# Side-chain substitutions in a nanobody against a helix-turn-helix domain

The surface covered by this nanobody was a largely helical part of a helix-turn-helix domain protein from Oscillospiraceae, where hydrophobic side chains lay among polar and charged ones. All structures and outcomes described here were predicted by computer, and none was checked by experiment.

Target sequence: MKEVKSNVITGKEFKEIREYKGLSLRDVAKFCDVSPQLIGQIEQGKKYFTENNYQQIIDAMNLATVAKASGELEKHKGIKLTTNK

Starting nanobody: QVQLVESGGGLVQAGGSLRLSCAASESISSIYAMGWFRQAPGPEREFVATILIDRDRTYYRNSVKGRFTISRDNAKNTVYLQMNNMKPEDTAVYYCAATKEPALNPPGFFSYWGQGTQVTVSS

Computed backbone of the complex, before any changes:
């Protein structure tokens, strides 16, 4: 049997990198189908990266990095939210 | 070390089209992501488009979505930016960028940059 996960970063490593880059969980979640809550649970070790979500979440962090550097991250452009109650 | 060389810049009339090329000095199949940025006169370089090479996943700045297309040709080690329906506000120096690994490293995402190519859109 082959130990196949040797190149997968841990949730803790993901959190360290994300925070180093100044990205919120919501920033990352804008670029994948995974909720910020689930990403946070993976970071805390309460859930794990799966084959179905790992690459998607990694790609999302990289795209969020690009968006932050270009100034497009702080707001969802073209989205107007009703916050008045 | 990856060297990137842009070409295809020039003068185009509003509503016209232009295709930029970015040739990499090594196989782009070994490159995680490539992208295009642009800088008009002023301090800020803005994101235009990116492609995750292996996954063939693309993302665009909202203002160019539907007008610009990023693509790759692995055989030529080249990434393209097809720019259609161009507008005067697209005038800028366009930079190709690349990273060989997921963005785990400061200074924060793309590690390799080309010299830039000027694109000017006249009315």
């Amino acid at each position: 049997m082959k130990e196949v996960k040797s190149n997968v970063i841990t949730g803790k490593e993901f959190k360290e990198i994300r925070e180093y880059k100044g990205l919120s969980l919501r920033d990352v979640a804008k670029f994948c189908d995974v909720s910020p809550q689930l990403i946070g649970q993976i970071e805390q070790g309460k859930k794990y990266f799966t084959e179905n979500n790992y690459q998607q979440i990694i790609d999302a962090m990289n795209l969020a990095t690009v968006a932050k550097a270009s100034g497009e991250l702080e707001k969802h452009k073209g989205i107007k939210l009703t916050t008045n109650k | 070390q990856v060297q990137l060389v842009e070409s295809g810049g020039g003068l185009v009339q509003a509503g016209g089209s232009l295709r930029l090329s970015c040739a990499a000095s090594e196989s782009i199949s070994s490159i995680y992501a490539m992208g295009w940025f642009r800088q008009a006169p002023g301090p800020e370089r803005e994101f235009v488009a990116t492609i995750l090479i292996d996954r063939d996943r693309t993302y665009y700045r909202n203002s160019v979505k539907g007008r610009f297309t990023i693509s790759r040709d692995n055989a030529k080690n080249t990434v393209y930016l097809q720019m259609n329906n161009m507008k005067p506000e697209d005038t800028a120096v366009y930079y190709c960028a690349a990273t060989k690994e997921p963005a785990l490293n400061p200074p924060g995402f793309f590690s390799y940059w080309g010299q830039g190519t000027q694109v000017t859109v006249s009315s």

Residues are numbered sequentially along each chain, not by an antibody scheme. All substitutions were in the nanobody's antigen-binding loops, CDR1 to CDR3. Each mutant was compared with the parent, the best design up to that point, and its substitutions were carried forward only if it scored above that parent.

## Phe109Tyr

Phe109Tyr added a hydroxyl group to an aromatic ring in CDR3. The starting nanobody had no reliable placement on the target, so Phe109 had no assignable partners. The mutant scored below the parent. It was no easier to place, leaving no contacts to explain the difference.

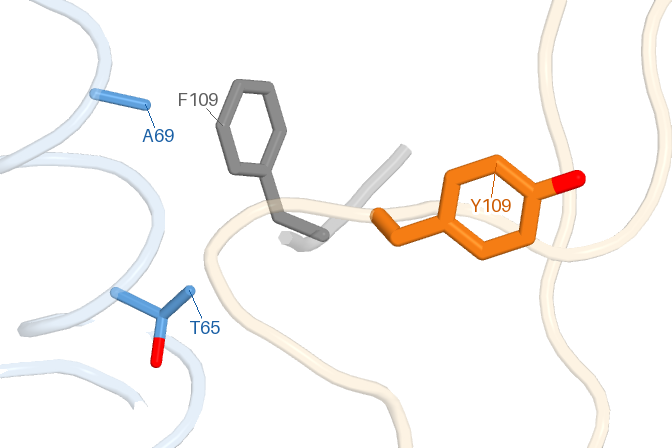
Phe109Tyr is shown with the old side chain in gray, the new one in orange, and target Thr65 and Ala69 in blue. The close-ups each come from a single predicted structure, whose polar contacts are dashed; only those that persist from model to model count as bonds in the text.

## Arg55Phe

In CDR2, Arg55Phe exchanged a positive charge, as yet without a known partner, for an aromatic ring. The result fell below the parent. The binding mode remained uncertain, and the cause could not be traced.

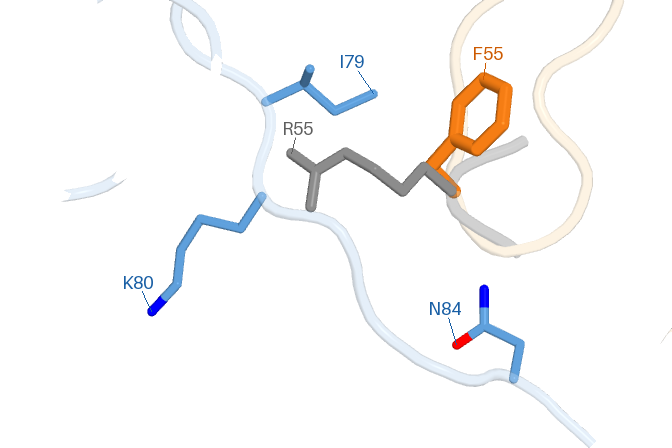
Arg55Phe is shown on superimposed binders, with target Ile79, Lys80 and Asn84.

## Arg57Glu

Arg57Glu reversed the charge of another CDR2 arginine whose contacts were undefined. This mutant also scored below the parent, and no dependable complex emerged to show why.

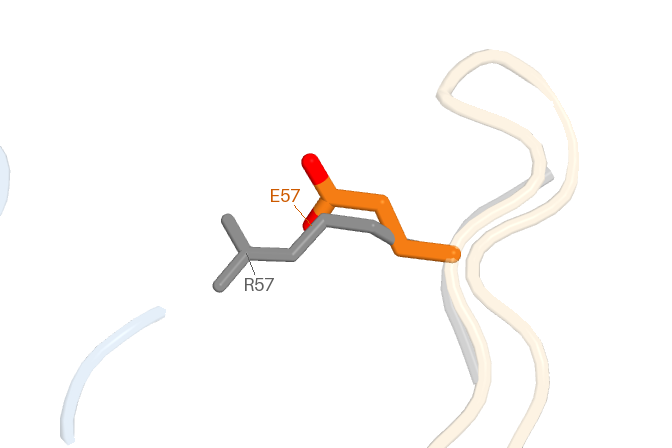
Arg57Glu is shown on superimposed binders, with no target residue close enough to draw.

## Arg55Gly/Ala103Leu/Gly108Ser

This mutant removed the side chain at position 55 in CDR2 and enlarged two small CDR3 residues, none of which had established contacts. It scored below the parent. With its position on the target unresolved, the three effects could not be separated.

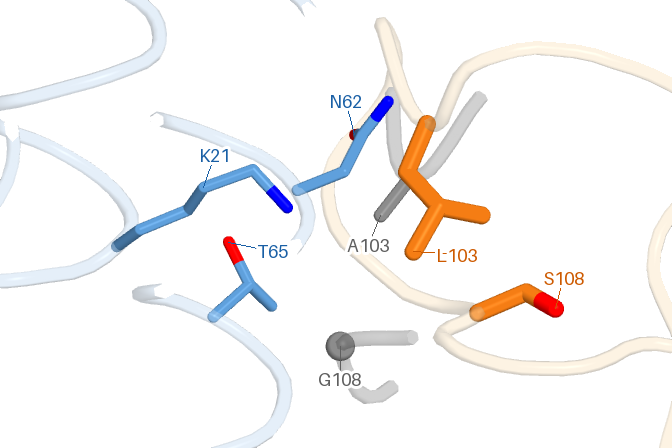
Ala103Leu and Gly108Ser are shown with target Lys21, Asn62 and Thr65.

## Glu101Asp/Pro102Lys/Ala103Leu

Three consecutive CDR3 residues, all without defined partners, were replaced together. The mutant scored above the starting nanobody and became the parent.

A credible complex now appeared. The backbone of Lys102 hydrogen-bonded to target Asn62 and Leu103 rested against target Ile9, while Asp101 made no persistent contact. Removing proline frees a backbone NH and relaxes the loop, which may have helped it reach the target. No substitution could be credited alone, although Leu103 had not been enough in the preceding combination.

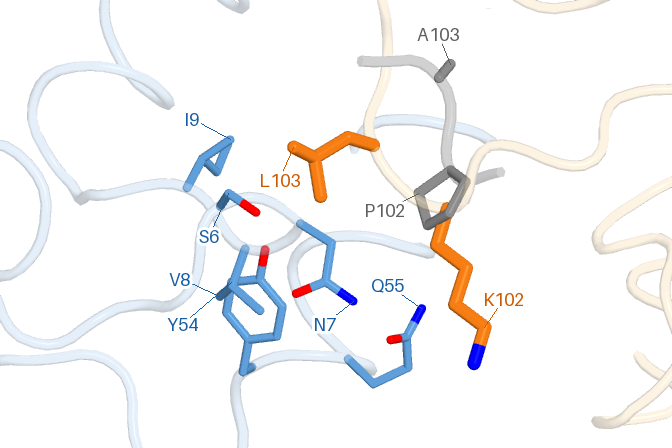
Ala103Leu and Pro102Lys are shown on superimposed binders, with target residues including Val8, Ile9 and Tyr54.

## Arg55Gln/Arg57Ser

Both CDR2 arginines became neutral polar residues. In the parent, Arg55 lay against target Gln55 and formed a salt bridge with target Asp59, while Arg57 hydrogen-bonded to the backbone of target Phe31. The double mutant scored far below the parent and could no longer be placed reliably. Glutamine cannot form a salt bridge and serine lacks arginine's reach, but the contribution of each was unknown.

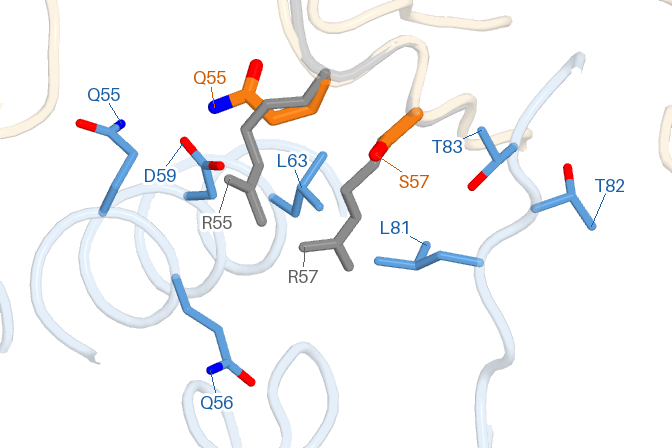
Arg55Gln and Arg57Ser are shown on superimposed binders, with target residues including Gln55, Asp59 and Leu63.

## Phe109Ser

Phe109Ser removed a CDR3 ring that packed against target Val66. The mutant scored above the parent and replaced it.

Ser109 made no lasting contact, but the interface changed elsewhere. Nanobody Tyr59 gained a hydrogen bond to target Glu72, while nanobody Arg61 lost its salt bridge to that residue. The nanobody's Phe47 and Pro106 also left target Ser70 and Tyr20, respectively. The ring may have constrained how the nanobody settled, though these contacts did not clearly explain the gain.

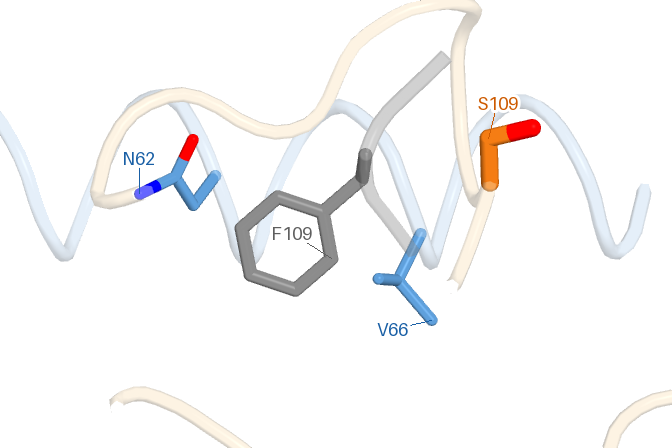
Phe109Ser is shown with target Asn62 and Val66.

## Leu104Ser

Leu104Ser placed a small polar residue in the middle of CDR3. Leu104 had packed against target Asn62, and its backbone had hydrogen-bonded to target Lys21 and Asn62. This single change put the mutant far below the parent, with no dependable binding mode. Serine has the same backbone groups, so the leucine side chain probably helped hold them in position.

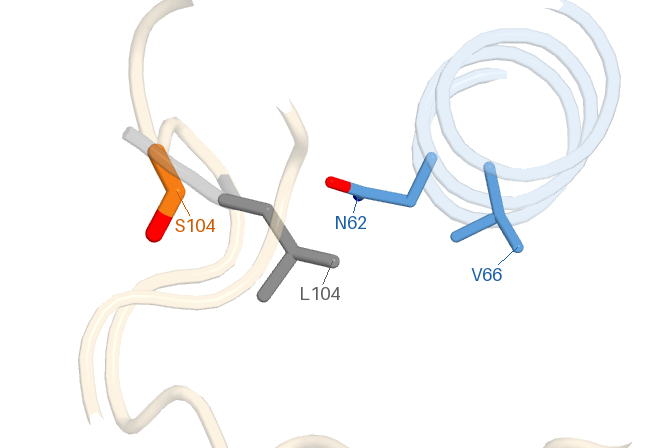
Leu104Ser is shown with target Asn62 and Val66.

## Tyr32Asn/Arg55Gly/Pro106Ser

One residue changed in each loop. Tyr32 in CDR1 had both packed against and hydrogen-bonded to target Asp59 and Asn62. Arg55 had paired with the same aspartate, and Pro106 had no stable partner. The mutant scored far below the parent, and its placement became uncertain. Removing two partners of target Asp59 at once was a plausible cause, although the loop may also have needed proline's rigidity.

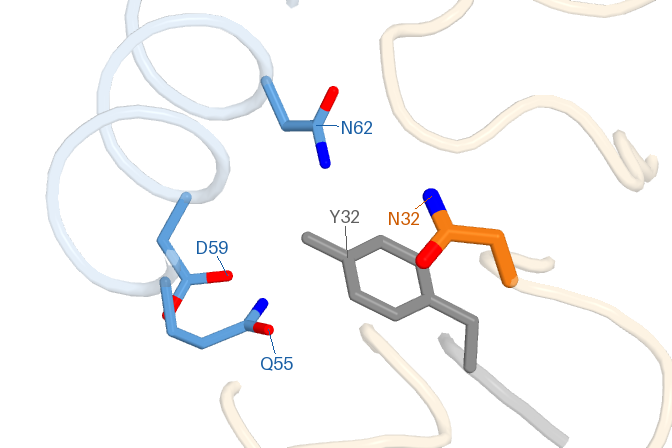
Tyr32Asn is shown with target Gln55, Asp59 and Asn62.

## Leu52Phe/Thr58Val/Pro107Leu

This mutant introduced larger or less polar side chains in CDR2 and CDR3. Leu52 had sat against target Asp59 and Leu63, Thr58 had only grazed target Leu81, and Pro107 had no regular contact. The combination landed far below the parent. No convincing complex remained. Phenylalanine may have crowded the space that leucine filled, but the other changes could have distorted their loops.

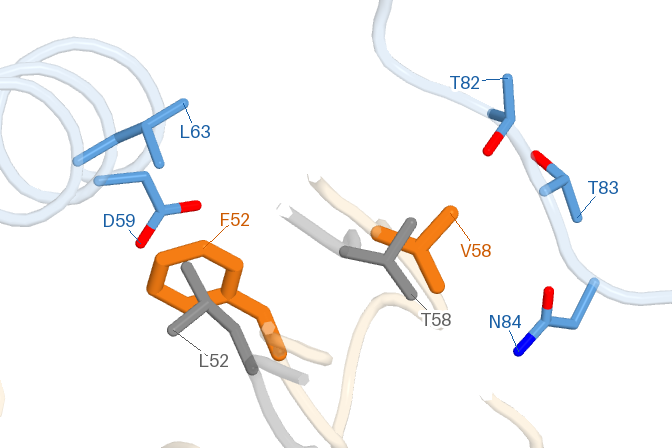
Leu52Phe and Thr58Val are shown with target residues including Asp59, Leu63 and Thr82.

## Tyr32Trp

Tyr32Trp enlarged the CDR1 side chain that packed against and hydrogen-bonded to target Asp59 and Asn62. The mutant scored far below the parent and had no trustworthy placement. Tryptophan is aromatic but bulkier, and it has no hydroxyl. Together with the earlier asparagine mutant, this suggested that the site needed tyrosine's particular combination of shape and hydrogen bonding.

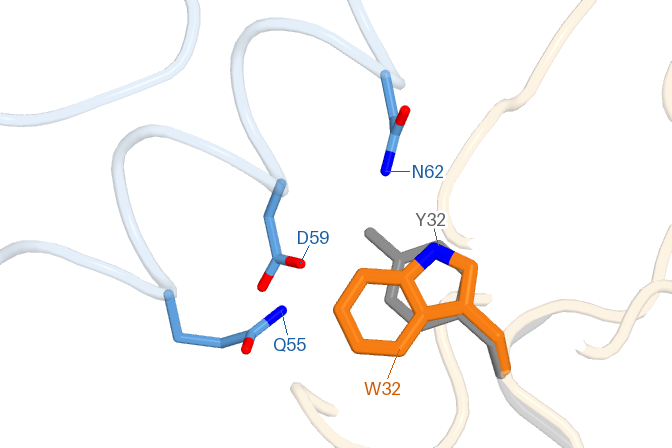
Tyr32Trp is shown on superimposed binders, with target Gln55, Asp59 and Asn62.

## Arg57Phe/Leu103Ile

These substitutions fell in CDR2 and CDR3. Arg57 had hydrogen-bonded to the backbone of target Phe31 and leaned on target Leu63. Leu103 by now only brushed target Ile17, Ile58, Met61 and Asn62. The pair scored below the parent.

Phe57 packed against target Leu63 and Leu81, and Ile103 against target Ile17 and Ile58. At target Glu72, the salt bridge from nanobody Arg61 returned and the hydrogen bond from nanobody Tyr59 disappeared. The added hydrophobic contact may not have repaid the loss of the bond to the target backbone, which phenylalanine's side chain cannot make.

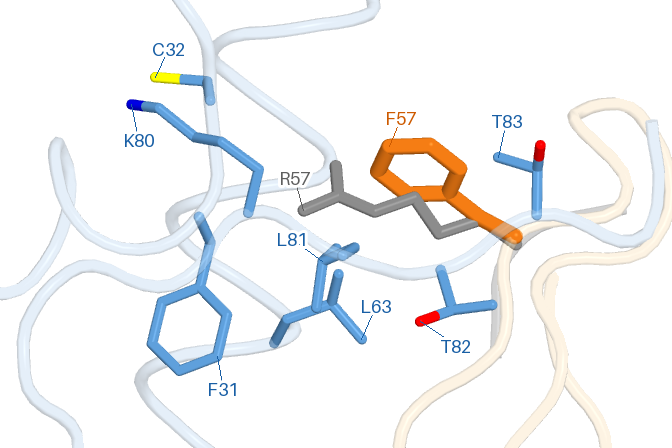
Arg57Phe is shown with target residues including Phe31, Leu63 and Leu81.

## Leu52Lys/Tyr59Lys

Two CDR2 residues became lysines. Leu52 had contacted target Asp59 and Leu63, while Tyr59 had covered target Phe31, Val66 and Ala67 and hydrogen-bonded to target Glu72. The outcome was far below the parent, and the complex lost its defined arrangement. Despite the nearby acidic residues, placing charges against a largely hydrophobic patch was probably costly.

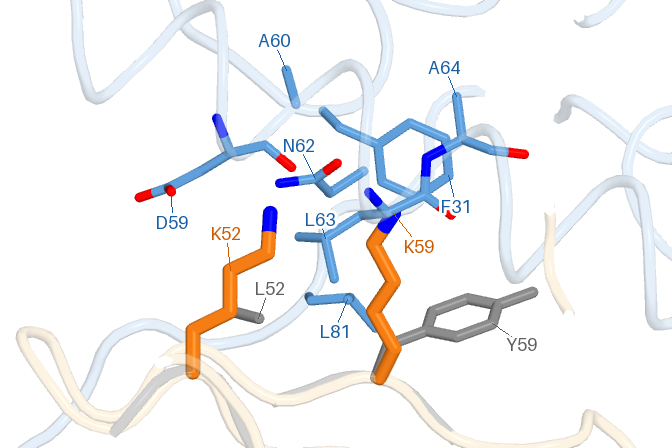
Leu52Lys and Tyr59Lys are shown on superimposed binders, with target residues including Phe31, Asp59 and Leu63.

## Asp56Gly

Asp56Gly removed a CDR2 carboxylate that made only glancing contact with target Asn84 and Lys85. Scoring above the parent, this mutant was carried forward. Gly56 had no consistent partner, and the salt bridge from nanobody Arg55 to target Asp59 was lost. The contacts therefore did not explain the gain. Glycine may simply have allowed a less strained turn.

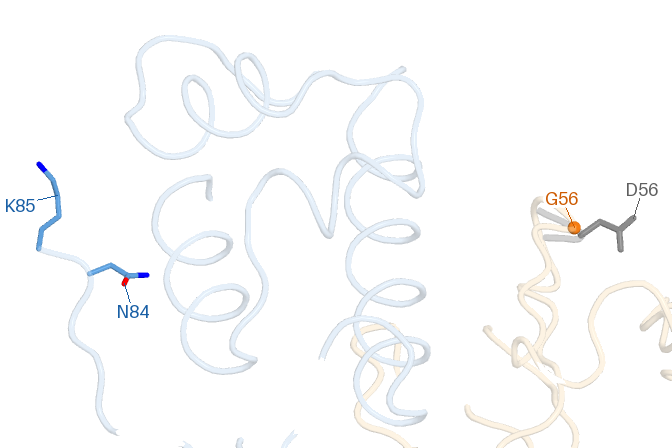
Asp56Gly is shown with target Asn84 and Lys85.

## Leu52Ile/Lys102Pro/Leu103Ala

An isomeric change in CDR2 accompanied the return of two starting residues in CDR3. Leu52 had packed against target Asp59 and Leu63, the Lys102 backbone had bonded to target Asn62, and Leu103 had lightly touched target Ile17, Met61 and Asn62. The mutant scored far below the parent. Like the starting nanobody, it could not be positioned with confidence. Proline may have disrupted the backbone bond, though neither Ile52 nor Ala103 could be excluded as a cause.

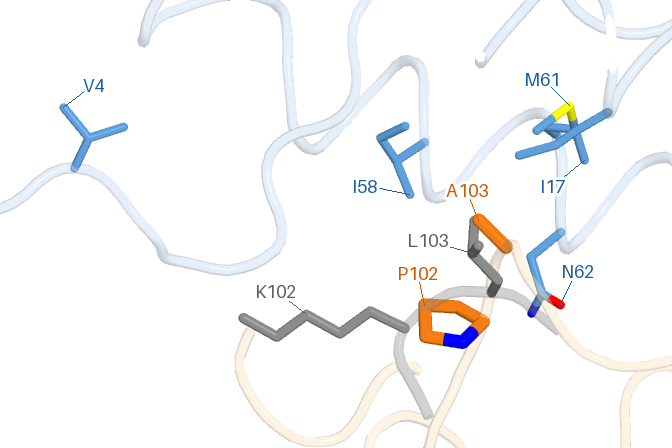
Lys102Pro and Leu103Ala are shown with target residues including Ile17, Met61 and Asn62.

## Leu52Trp/Arg55Leu/Pro106Ser

All three replaced residues touched the target: Leu52 at Asp59 and Leu63, Arg55 at Gln55, and Pro106 at Val66. The mutant fell far below the parent and lacked a well-defined binding mode. Tryptophan may have been too large for position 52. Every replacement of Leu52 had accompanied a large drop, but always alongside other substitutions.

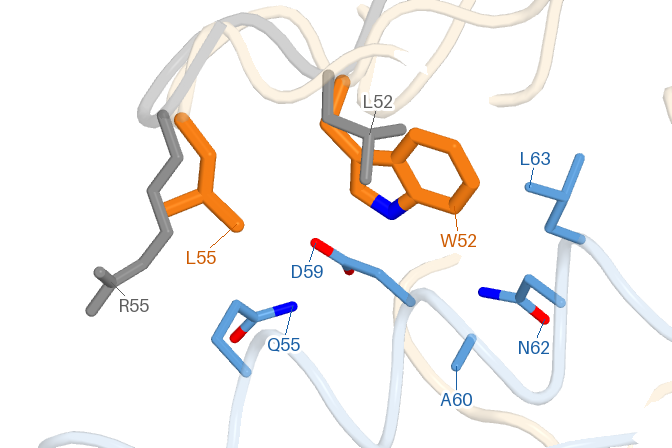
Leu52Trp and Arg55Leu are shown with target residues including Gln55, Asp59 and Leu63.

## Gly108Ser/Ser109Leu

Two neighboring CDR3 residues, neither in sustained contact with the target, were enlarged. This mutant scored above the parent and took its place.

Ser108 remained without a partner, but Leu109 packed against target Val66 and Ala69, and the nanobody shifted. Its Phe47 regained target Ser70, its Arg55 again paired with target Asp59, and its Pro106 moved from target Val66 to Thr65. Leucine plausibly covered this hydrophobic spot with less crowding than an aromatic ring, although Ser108 may also have helped shape the loop.

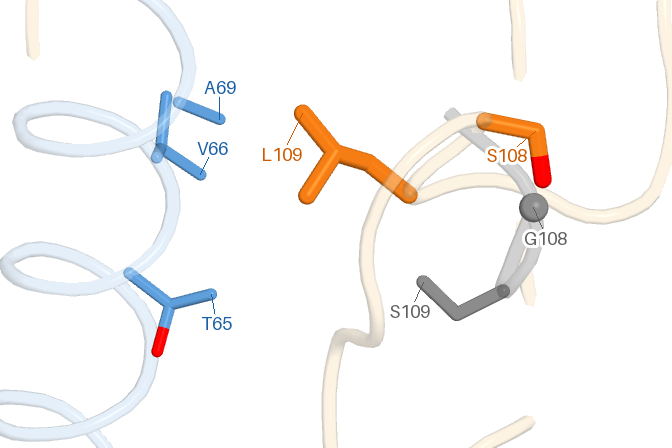
Gly108Ser and Ser109Leu are shown with target Thr65, Val66 and Ala69.

## Arg55Ser

Arg55Ser shortened the CDR2 residue that lay against target Gln55 and formed the salt bridge with target Asp59. The mutant scored about level with the parent, which was retained. Ser55 made only marginal contact with target Asp59. The bridge thus appeared dispensable, perhaps because water competed for both charges. This suggested that the large drops in earlier mutants involving position 55 owed more to their other substitutions.

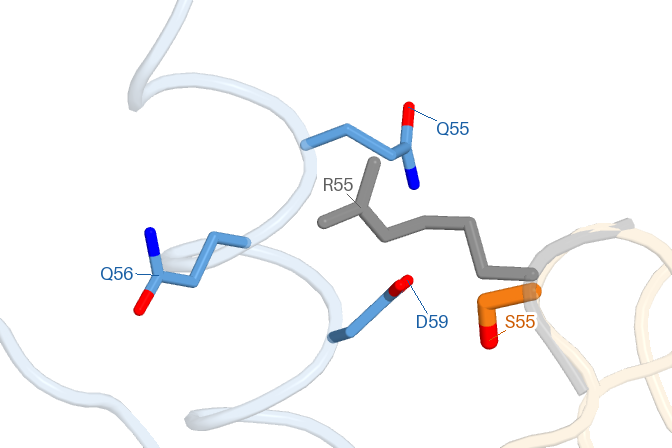
Arg55Ser is shown with target Gln55, Gln56 and Asp59.

## The resulting design

The best design was the Gly108Ser/Ser109Leu mutant. It scored far above the starting nanobody, had a confidently predicted interface, and differed from the start by Asp56Gly/Glu101Asp/Pro102Lys/Ala103Leu/Gly108Ser/Phe109Leu.

Final sequence: QVQLVESGGGLVQAGGSLRLSCAASESISSIYAMGWFRQAPGPEREFVATILIDRGRTYYRNSVKGRFTISRDNAKNTVYLQMNNMKPEDTAVYYCAATKDKLLNPPSLFSYWGQGTQVTVSS

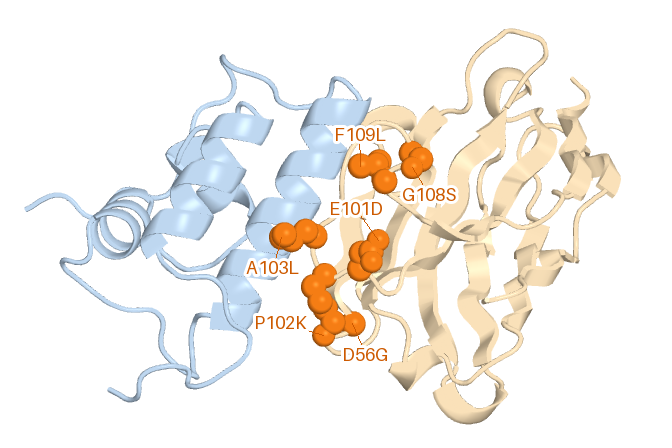
The whole final complex is shown with the target in pale blue, the nanobody in pale orange, and side chains that differ from the start as orange spheres.

## What the target favored

The predictions favored a precise fit around target Asp59 and Asn62. Single substitutions gave the clearest support to nanobody Tyr32, which hydrogen-bonded to both, and Leu104, which packed against the asparagine. In CDR3, the backbone at positions 102 and 104 also bonded to target Asn62, while the Leu104 backbone and Asn105 engaged target Lys21. A non-proline residue at 102 was preferred, though never tested alone.

Hydrophobic side chains covered the adjoining surface: nanobody Leu52 on target Leu63, Tyr59 on target Phe31, Val66 and Ala67, and Leu109 on target Val66 and Ala69. Nanobody Pro106 and framework Phe47 extended this packing, and framework Arg61 and Asn62 met target Glu72. At position 57, the models favored arginine, a long donor able to reach the backbone of target Phe31. Glycine was preferred to aspartate at 56, and serine served about as well as arginine at 55.

The predictions argued against tryptophan at 32, serine at 104 and aromatic rings at 109. Less directly, they also disfavored replacing Leu52 or Arg57, or putting a charge at 59. Additional contacts did not by themselves make a better design, and predicted binding appeared to depend more on fit and well-placed hydrogen bonds than on salt bridges.